The target is a PRC-barrel domain-containing protein from Gimesia.

Target sequence: MNRPTATAELEERVASRNGDPHLRSVEEITGYKIQCMEESLGHVEDMIVDTESWSLRYLVIDTRNWLPGKKVIIAFDWITHFTWDDRKAHVDLTKSQVENAPEYDPRLPVNRAYEAQLYDFYGRPTYW

Starting nanobody, numbered sequentially along the chain: EVQLVESGGGLVQAGGSLRLSCVASGIGAGLGFMAWYRQPPGNERDWVATIRGERTTYADSVKGRFTVSRDNAKNTLYLQMNSLEPEDTATYYCWDMTKSIWGQGTLVTVSS

Computed backbone of the complex, before any changes:
Amino acid sequence: MNRPTATAELEERVASRNGDPHLRSVEEITGYKIQCMEESLGHVEDMIVDTESWSLRYLVIDTRNWLPGKKVIIAFDWITHFTWDDRKAHVDLTKSQVENAPEYDPRLPVNRAYEAQLYDFYGRPTYW
Amino acid sequence: EVQLVESGGGLVQAGGSLRLSCVASGIGAGLGFMAWYRQPPGNERDWVATIRGERTTYADSVKGRFTVSRDNAKNTLYLQMNSLEPEDTATYYCWDMTKSIWGQGTLVTVSS
């Protein structure tokens, strides 16, 4: 069952837990470029959280500059790291994988059927 | 409520080794998706290594020298650092990427 995005609530909870001035908030990573293995692709447009655990589950990627007409998401779990000086979120995915991933429709819930397609396509272990 | 505490830092000669520990505690504590970062004096935090499940990834500067591992029974994340170089001098932090919780850091100083 898809949970609505709760970016503001997540940012508040993250900030109150850490208190570290170097902490990168959820809001701060909005706009970061997605660095695939070969090149940067798109930007973080939004995030999808699991409201039971308040864990980040997915990043919604802004694809308008290179994949118009198609929205995609990637799992937060597939991020290897962030680089703060150049504002990138690094993933060990290829451009071809992201281009051919099952389309994300923001008007529909991210249900288990869609998630199964997504994880099968990428060949990644499920989180469920 | 989850807390991360790093330890194992210290002064070591170039070519030496250290093992850092990061102990997770508190309600909901776990080591699902973890990373090590380091902050050299006067610089931003740099990525060192990430572990999720059986998958590990490393920054190019530490590949072959550093190994991240986890003992879920002890809720402890480890960073084994071998063949240390003066450029490895930094405060090392563990980070729970899912919960966005940082530890307090442990200082590693590598002398020539």

All structures and effects on binding described here were predicted by computer rather than measured.

## Design 1: F33->M

F33, in the nanobody's CDR1, lay against the target's helical residues F76 and D77. Changing it to methionine left predicted affinity about the same, and the starting design remained the parent. M33 touched target D77 and I79 instead, and a few polar contacts appeared elsewhere, including a salt bridge from binder R52 to target D92. An aromatic ring did not appear necessary here.

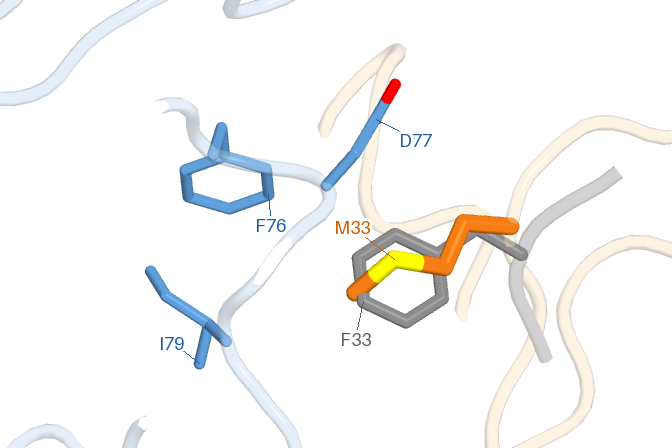
F33->M beside target F76, D77 and I79, with the old side chain in gray, the new one in orange and target residues in blue. In every panel, a dashed line is a polar contact in that particular model; the description keeps to bonds found in a majority of the models.

## Design 2: F33->R

The same phenylalanine, next to target F76 and D77, was changed to arginine. The predicted effect was negative, and the change was dropped. The complex could not be modelled reliably, so the new contacts were unknown. Although arginine could in principle pair with D77, a charged group may have been costly to bury beside F76.

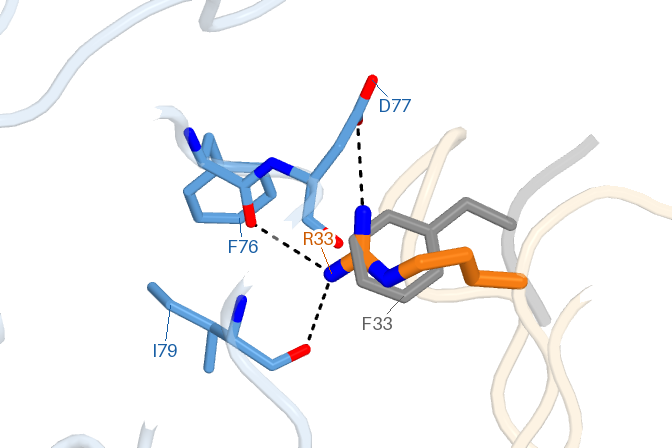
F33->R with target F76, D77 and I79.

## Design 3: T50->E

Binder T50, in CDR2, rested against T80 in a target strand and hydrogen-bonded to its backbone. With glutamate there, predicted affinity fell sharply, and the parent was kept. No dependable binding arrangement emerged. Threonine holds its hydroxyl close to the main chain, and the longer glutamate probably could neither reproduce that bond nor fit the space.

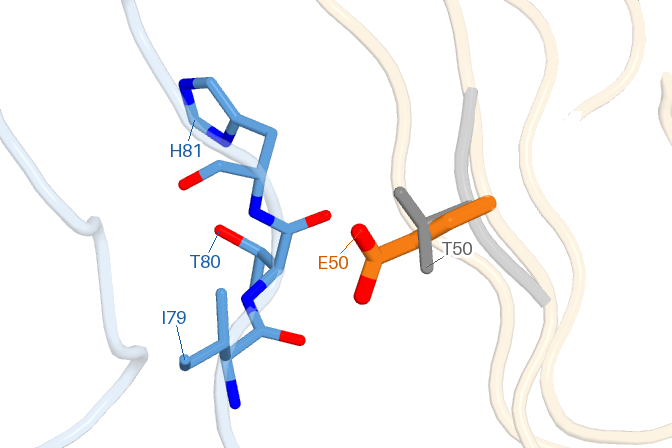
T50->E laid onto the parent's pose, with target I79, T80 and H81.

## Design 4: F33->Y

This change added a hydroxyl to the binder ring that contacted target F76 and D77. The predicted effect was neutral, so F33 stayed. Y33 preserved both contacts and hydrogen-bonded to the backbone of target F76 and I79, while binder R52 gained a salt bridge to target D92. The new bonds may only have repaid the cost of taking those polar groups out of water.

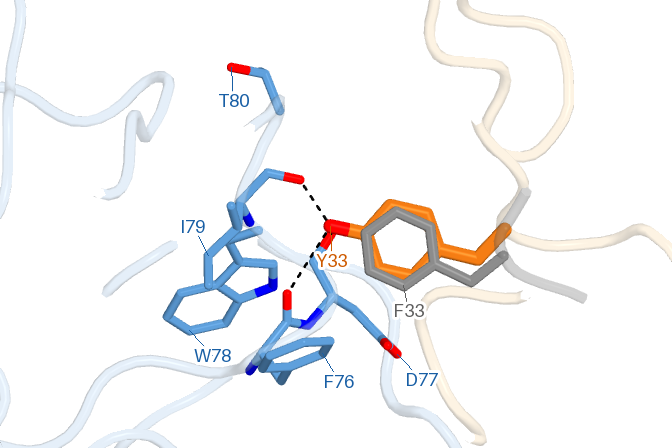
F33->Y with target F76, D77, W78, I79 and T80.

## Design 5: R55->G

Binder R55, in CDR2, formed a salt bridge with target D92 but also sat near the positive R124, both loop residues. Replacing it with glycine was expected neither to help nor to hurt, and the parent stood. G55 had no lasting contact with the target; elsewhere, binder W102 came against target L23. The arginine's attraction and repulsion may have roughly cancelled.

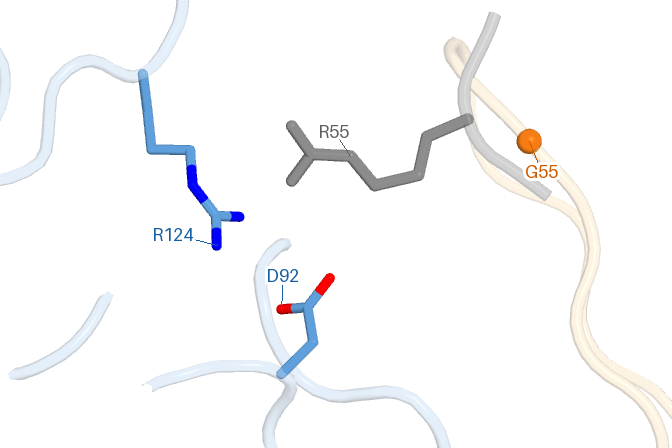
R55->G with target D92 and R124.

## Design 6: T50->P

Proline replaced the binder threonine that bonded to the backbone of target T80. The predicted effect was strongly negative, and proline was not carried forward. The modelled placement was too uncertain to interpret. Proline has no hydrogen-bond donor, so it presumably lost the link to T80, and it may also have distorted the binder's backbone.

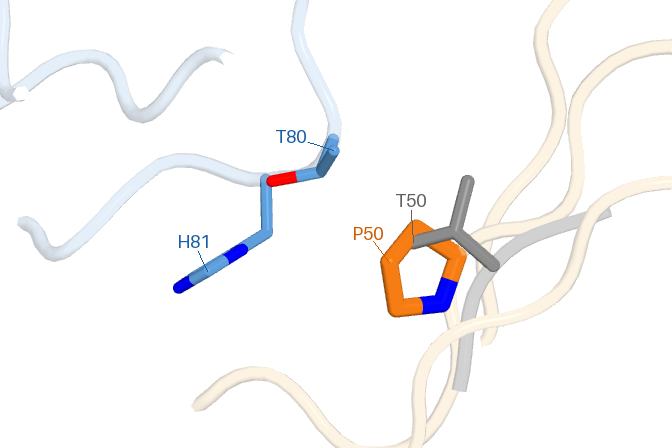
T50->P with target T80 and H81.

## Design 7: R52->M

Binder R52, in CDR2, lay along target D77 and formed a salt bridge with it. Methionine in its place was expected to hurt badly, and the parent was retained. There was no trustworthy complex to inspect. Methionine offers much of arginine's length without its charge or hydrogen-bond donors, which suggested that the polar tip mattered.

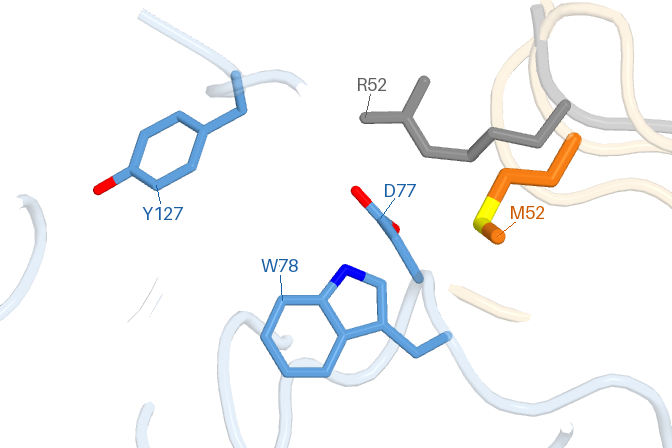
R52->M with target D77, W78 and Y127.

## Design 8: R52->T

The arginine paired with target D77 was next changed to a short, polar threonine. Predicted affinity dropped steeply, so R52 stayed. Again the binder had no well-defined position on the target. Together with the methionine result, this suggested that neither length nor polarity alone could replace arginine's combination of reach and positive charge.

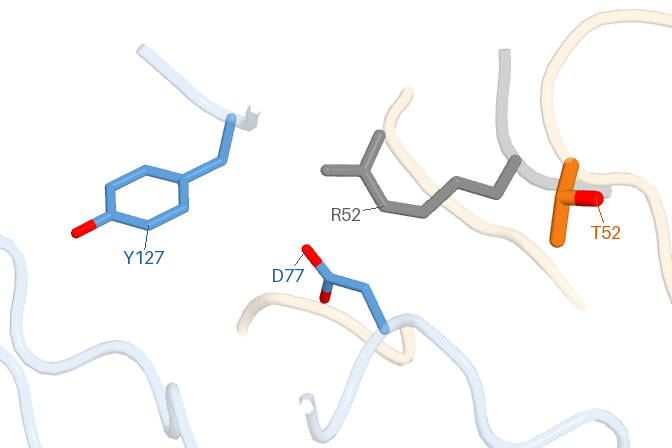
R52->T with target D77 and Y127.

## Design 9: S100->G

Binder S100, in CDR3, only grazed R24 in a target loop. Changing it to glycine made little difference to predicted affinity, and the parent did not change. G100 made no consistent contact with the target. The serine side chain had apparently contributed little, so little was lost with it.

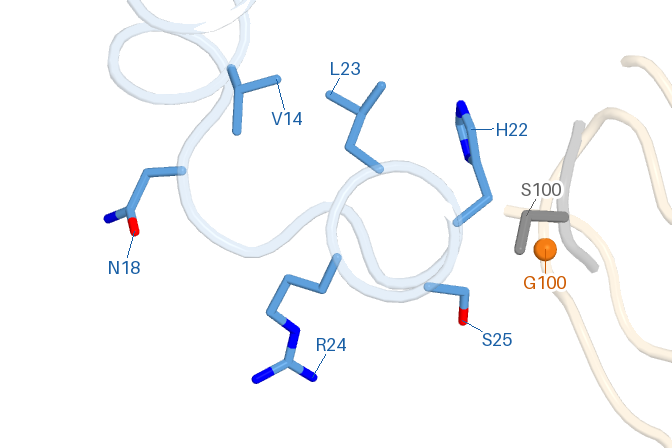
S100->G with target V14, N18, H22, L23, R24 and S25.

## Design 10: T98->K

Binder T98, in CDR3, made only faint contact with target S55, L56, F76 and D77. It was changed to lysine. The predicted effect was positive, and this design became the parent.

K98 formed a salt bridge with target D77, although it also came near the positive R57. The binder shifted on the target, and its E44 came against target W84. Lysine's reach to the acidic D77 probably outweighed the repulsion, though the shift may also have contributed.

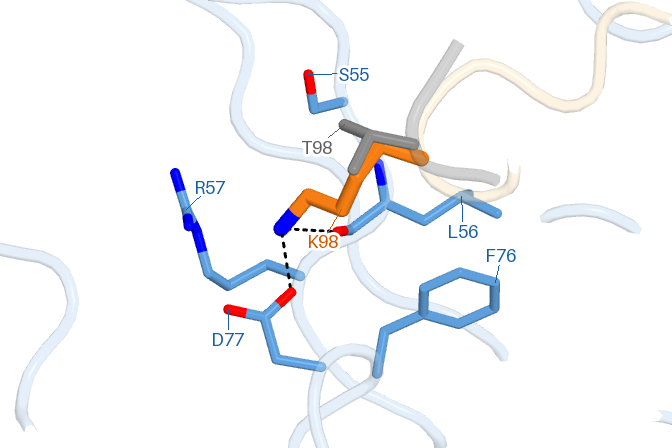
T98->K with target S55, L56, R57, F76 and D77.

## Design 11: R55->P

In the parent carrying K98, binder R55 still paired with target D92 and sat near R124. With proline there, predicted affinity held about level, and the change was not adopted.

P55 had no persistent target contact, and the binder moved. Its R45 came against the like-charged target R24, its R52 bonded to the backbone of target I79, and its E44 left target W84. As with glycine, losing the D92 salt bridge seemed to cost little overall.

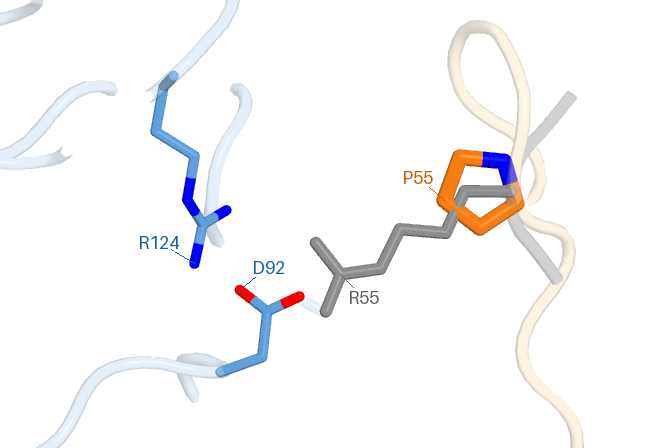
R55->P with target D92 and R124.

## Design 12: T50->Q

Binder T50, still bonded to the backbone of target T80, was changed to glutamine. The predicted effect was heavily negative, and the parent was kept. No reliable pose was obtained. Glutamine is uncharged and can donate hydrogen bonds, so glutamate's charge was unlikely to be the whole problem in design 3. The site seemed to need a donor at threonine's short reach.

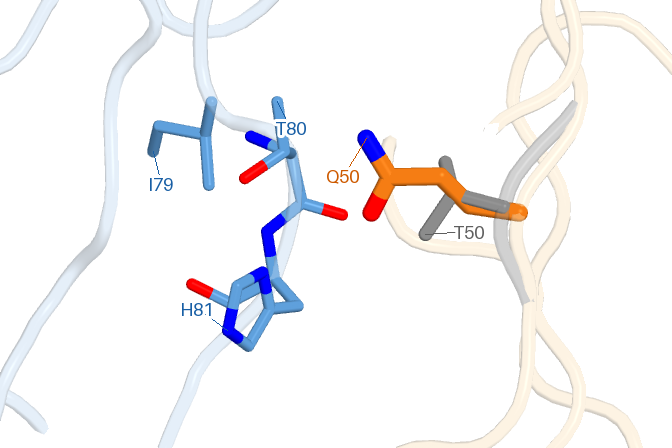
T50->Q laid onto the parent's pose, with target I79, T80 and H81.

## Design 13: T50->F

Phenylalanine took the place of the same threonine and its hydrogen bond to target T80. This was expected to hurt severely, so T50 remained. The binder's placement was again uncertain. The ring could not supply the hydrogen bond and was probably too bulky. Charged, polar, cyclic and aromatic replacements had all fared similarly, pointing to a close fit for threonine.

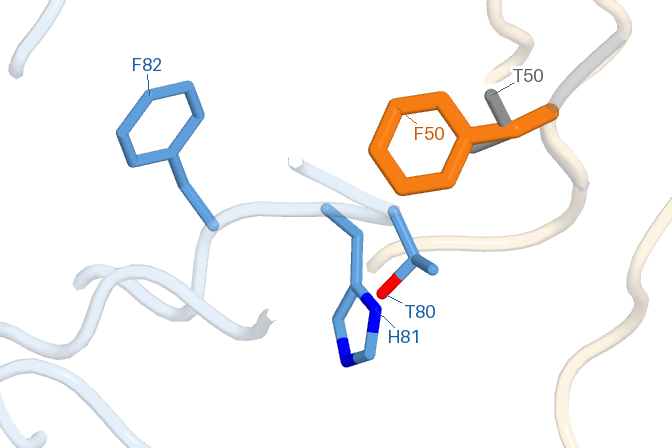
T50->F laid onto the parent's pose, with target T80, H81 and F82.

## Design 14: R55->V

Binder R55, near target D92 and R124, was changed to valine. The predicted effect was negligible, and the parent stayed as it was. Like glycine and proline, V55 did not engage the target steadily. Three quite different replacements had been tolerated, suggesting that this position added little net binding.

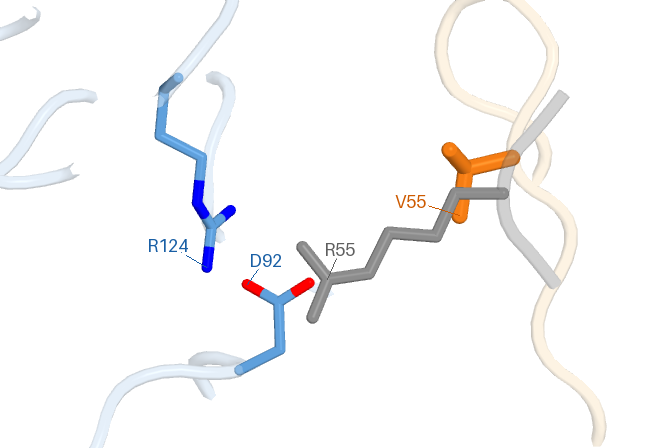
R55->V with target D92 and R124.

## Design 15: S100->W

Binder S100 had no stable target contact in the current parent, and it was changed to tryptophan. Predicted affinity rose substantially, making this design the new parent.

W100 nestled against target S25, V26, I29, L56, F76 and F82 and hydrogen-bonded to the backbone of R24. Elsewhere, binder E1 met target R17 and binder K99 bonded to the backbone of target S53, while binder E44 lost contact with target W84. The indole probably filled a largely hydrophobic pocket that serine and glycine left empty, with its NH suited to the backbone at the rim.

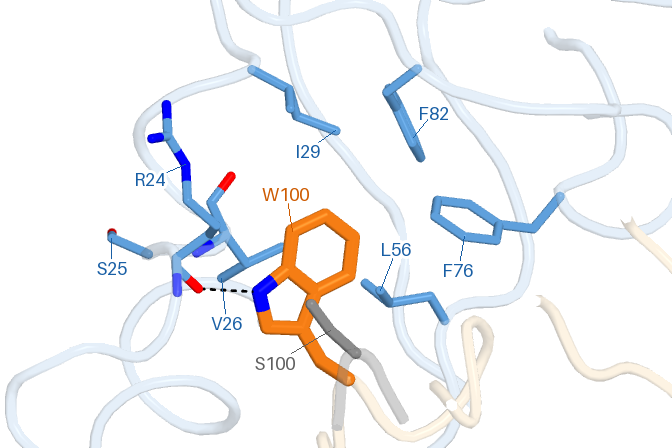
S100->W with target R24, S25, V26, I29, L56, F76 and F82.

## Design 16: F33->L

In the parent carrying K98 and W100, binder F33 lay against target D77. It was changed to leucine. The predicted effect was positive, and the change was kept.

L33 only brushed target F76, D77 and I79, so its own contacts did not explain the gain. Binder K98 now lay against target F76, and the smaller leucine may have made room for it. Methionine and tyrosine had been tried before K98 and W100 were present, so they were not directly comparable.

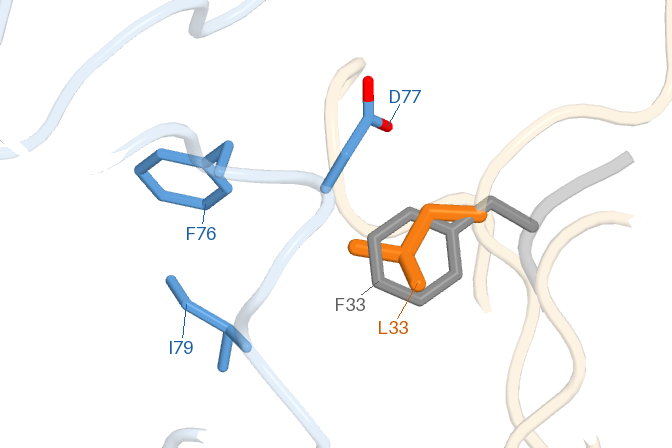
F33->L with target F76, D77 and I79.

## What the target wants

The best design overall was design 16, which combined T98->K, S100->W and F33->L. Its predicted affinity was far above that of the starting nanobody, and its interface was modelled with confidence.

Final sequence: EVQLVESGGGLVQAGGSLRLSCVASGIGAGLGLMAWYRQPPGNERDWVATIRGERTTYADSVKGRFTVSRDNAKNTLYLQMNSLEPEDTATYYCWDMKKWIWGQGTLVTVSS

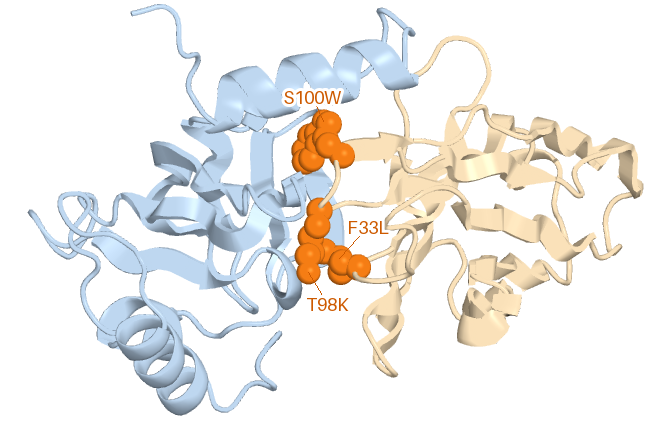
The whole final complex, with the target in pale blue, the binder in pale orange and the side chains that differ from the start as orange spheres.

The predictions favored a large aromatic at binder position 100, where tryptophan gave the biggest gain among target V26, I29, L56, F76 and F82. They also favored long, positive side chains at 52 and 98 around target D77. In the final model K98 made the salt bridge, while R52 lay against D77 and bonded to its backbone. Position 50 was best left as threonine, bonded to the backbone of target T80. Position 33 suited an uncharged, hydrophobic residue, with leucine preferred to phenylalanine once K98 and W100 were in place.

Binder Y37, W47, W95 and M97 covered target H81, F82 and W84 in both the starting and final models, though their importance was not tested. Position 55 was permissive despite its salt bridge. The predictions argued against arginine at 33, uncharged replacements at 52, and longer side chains or proline at 50.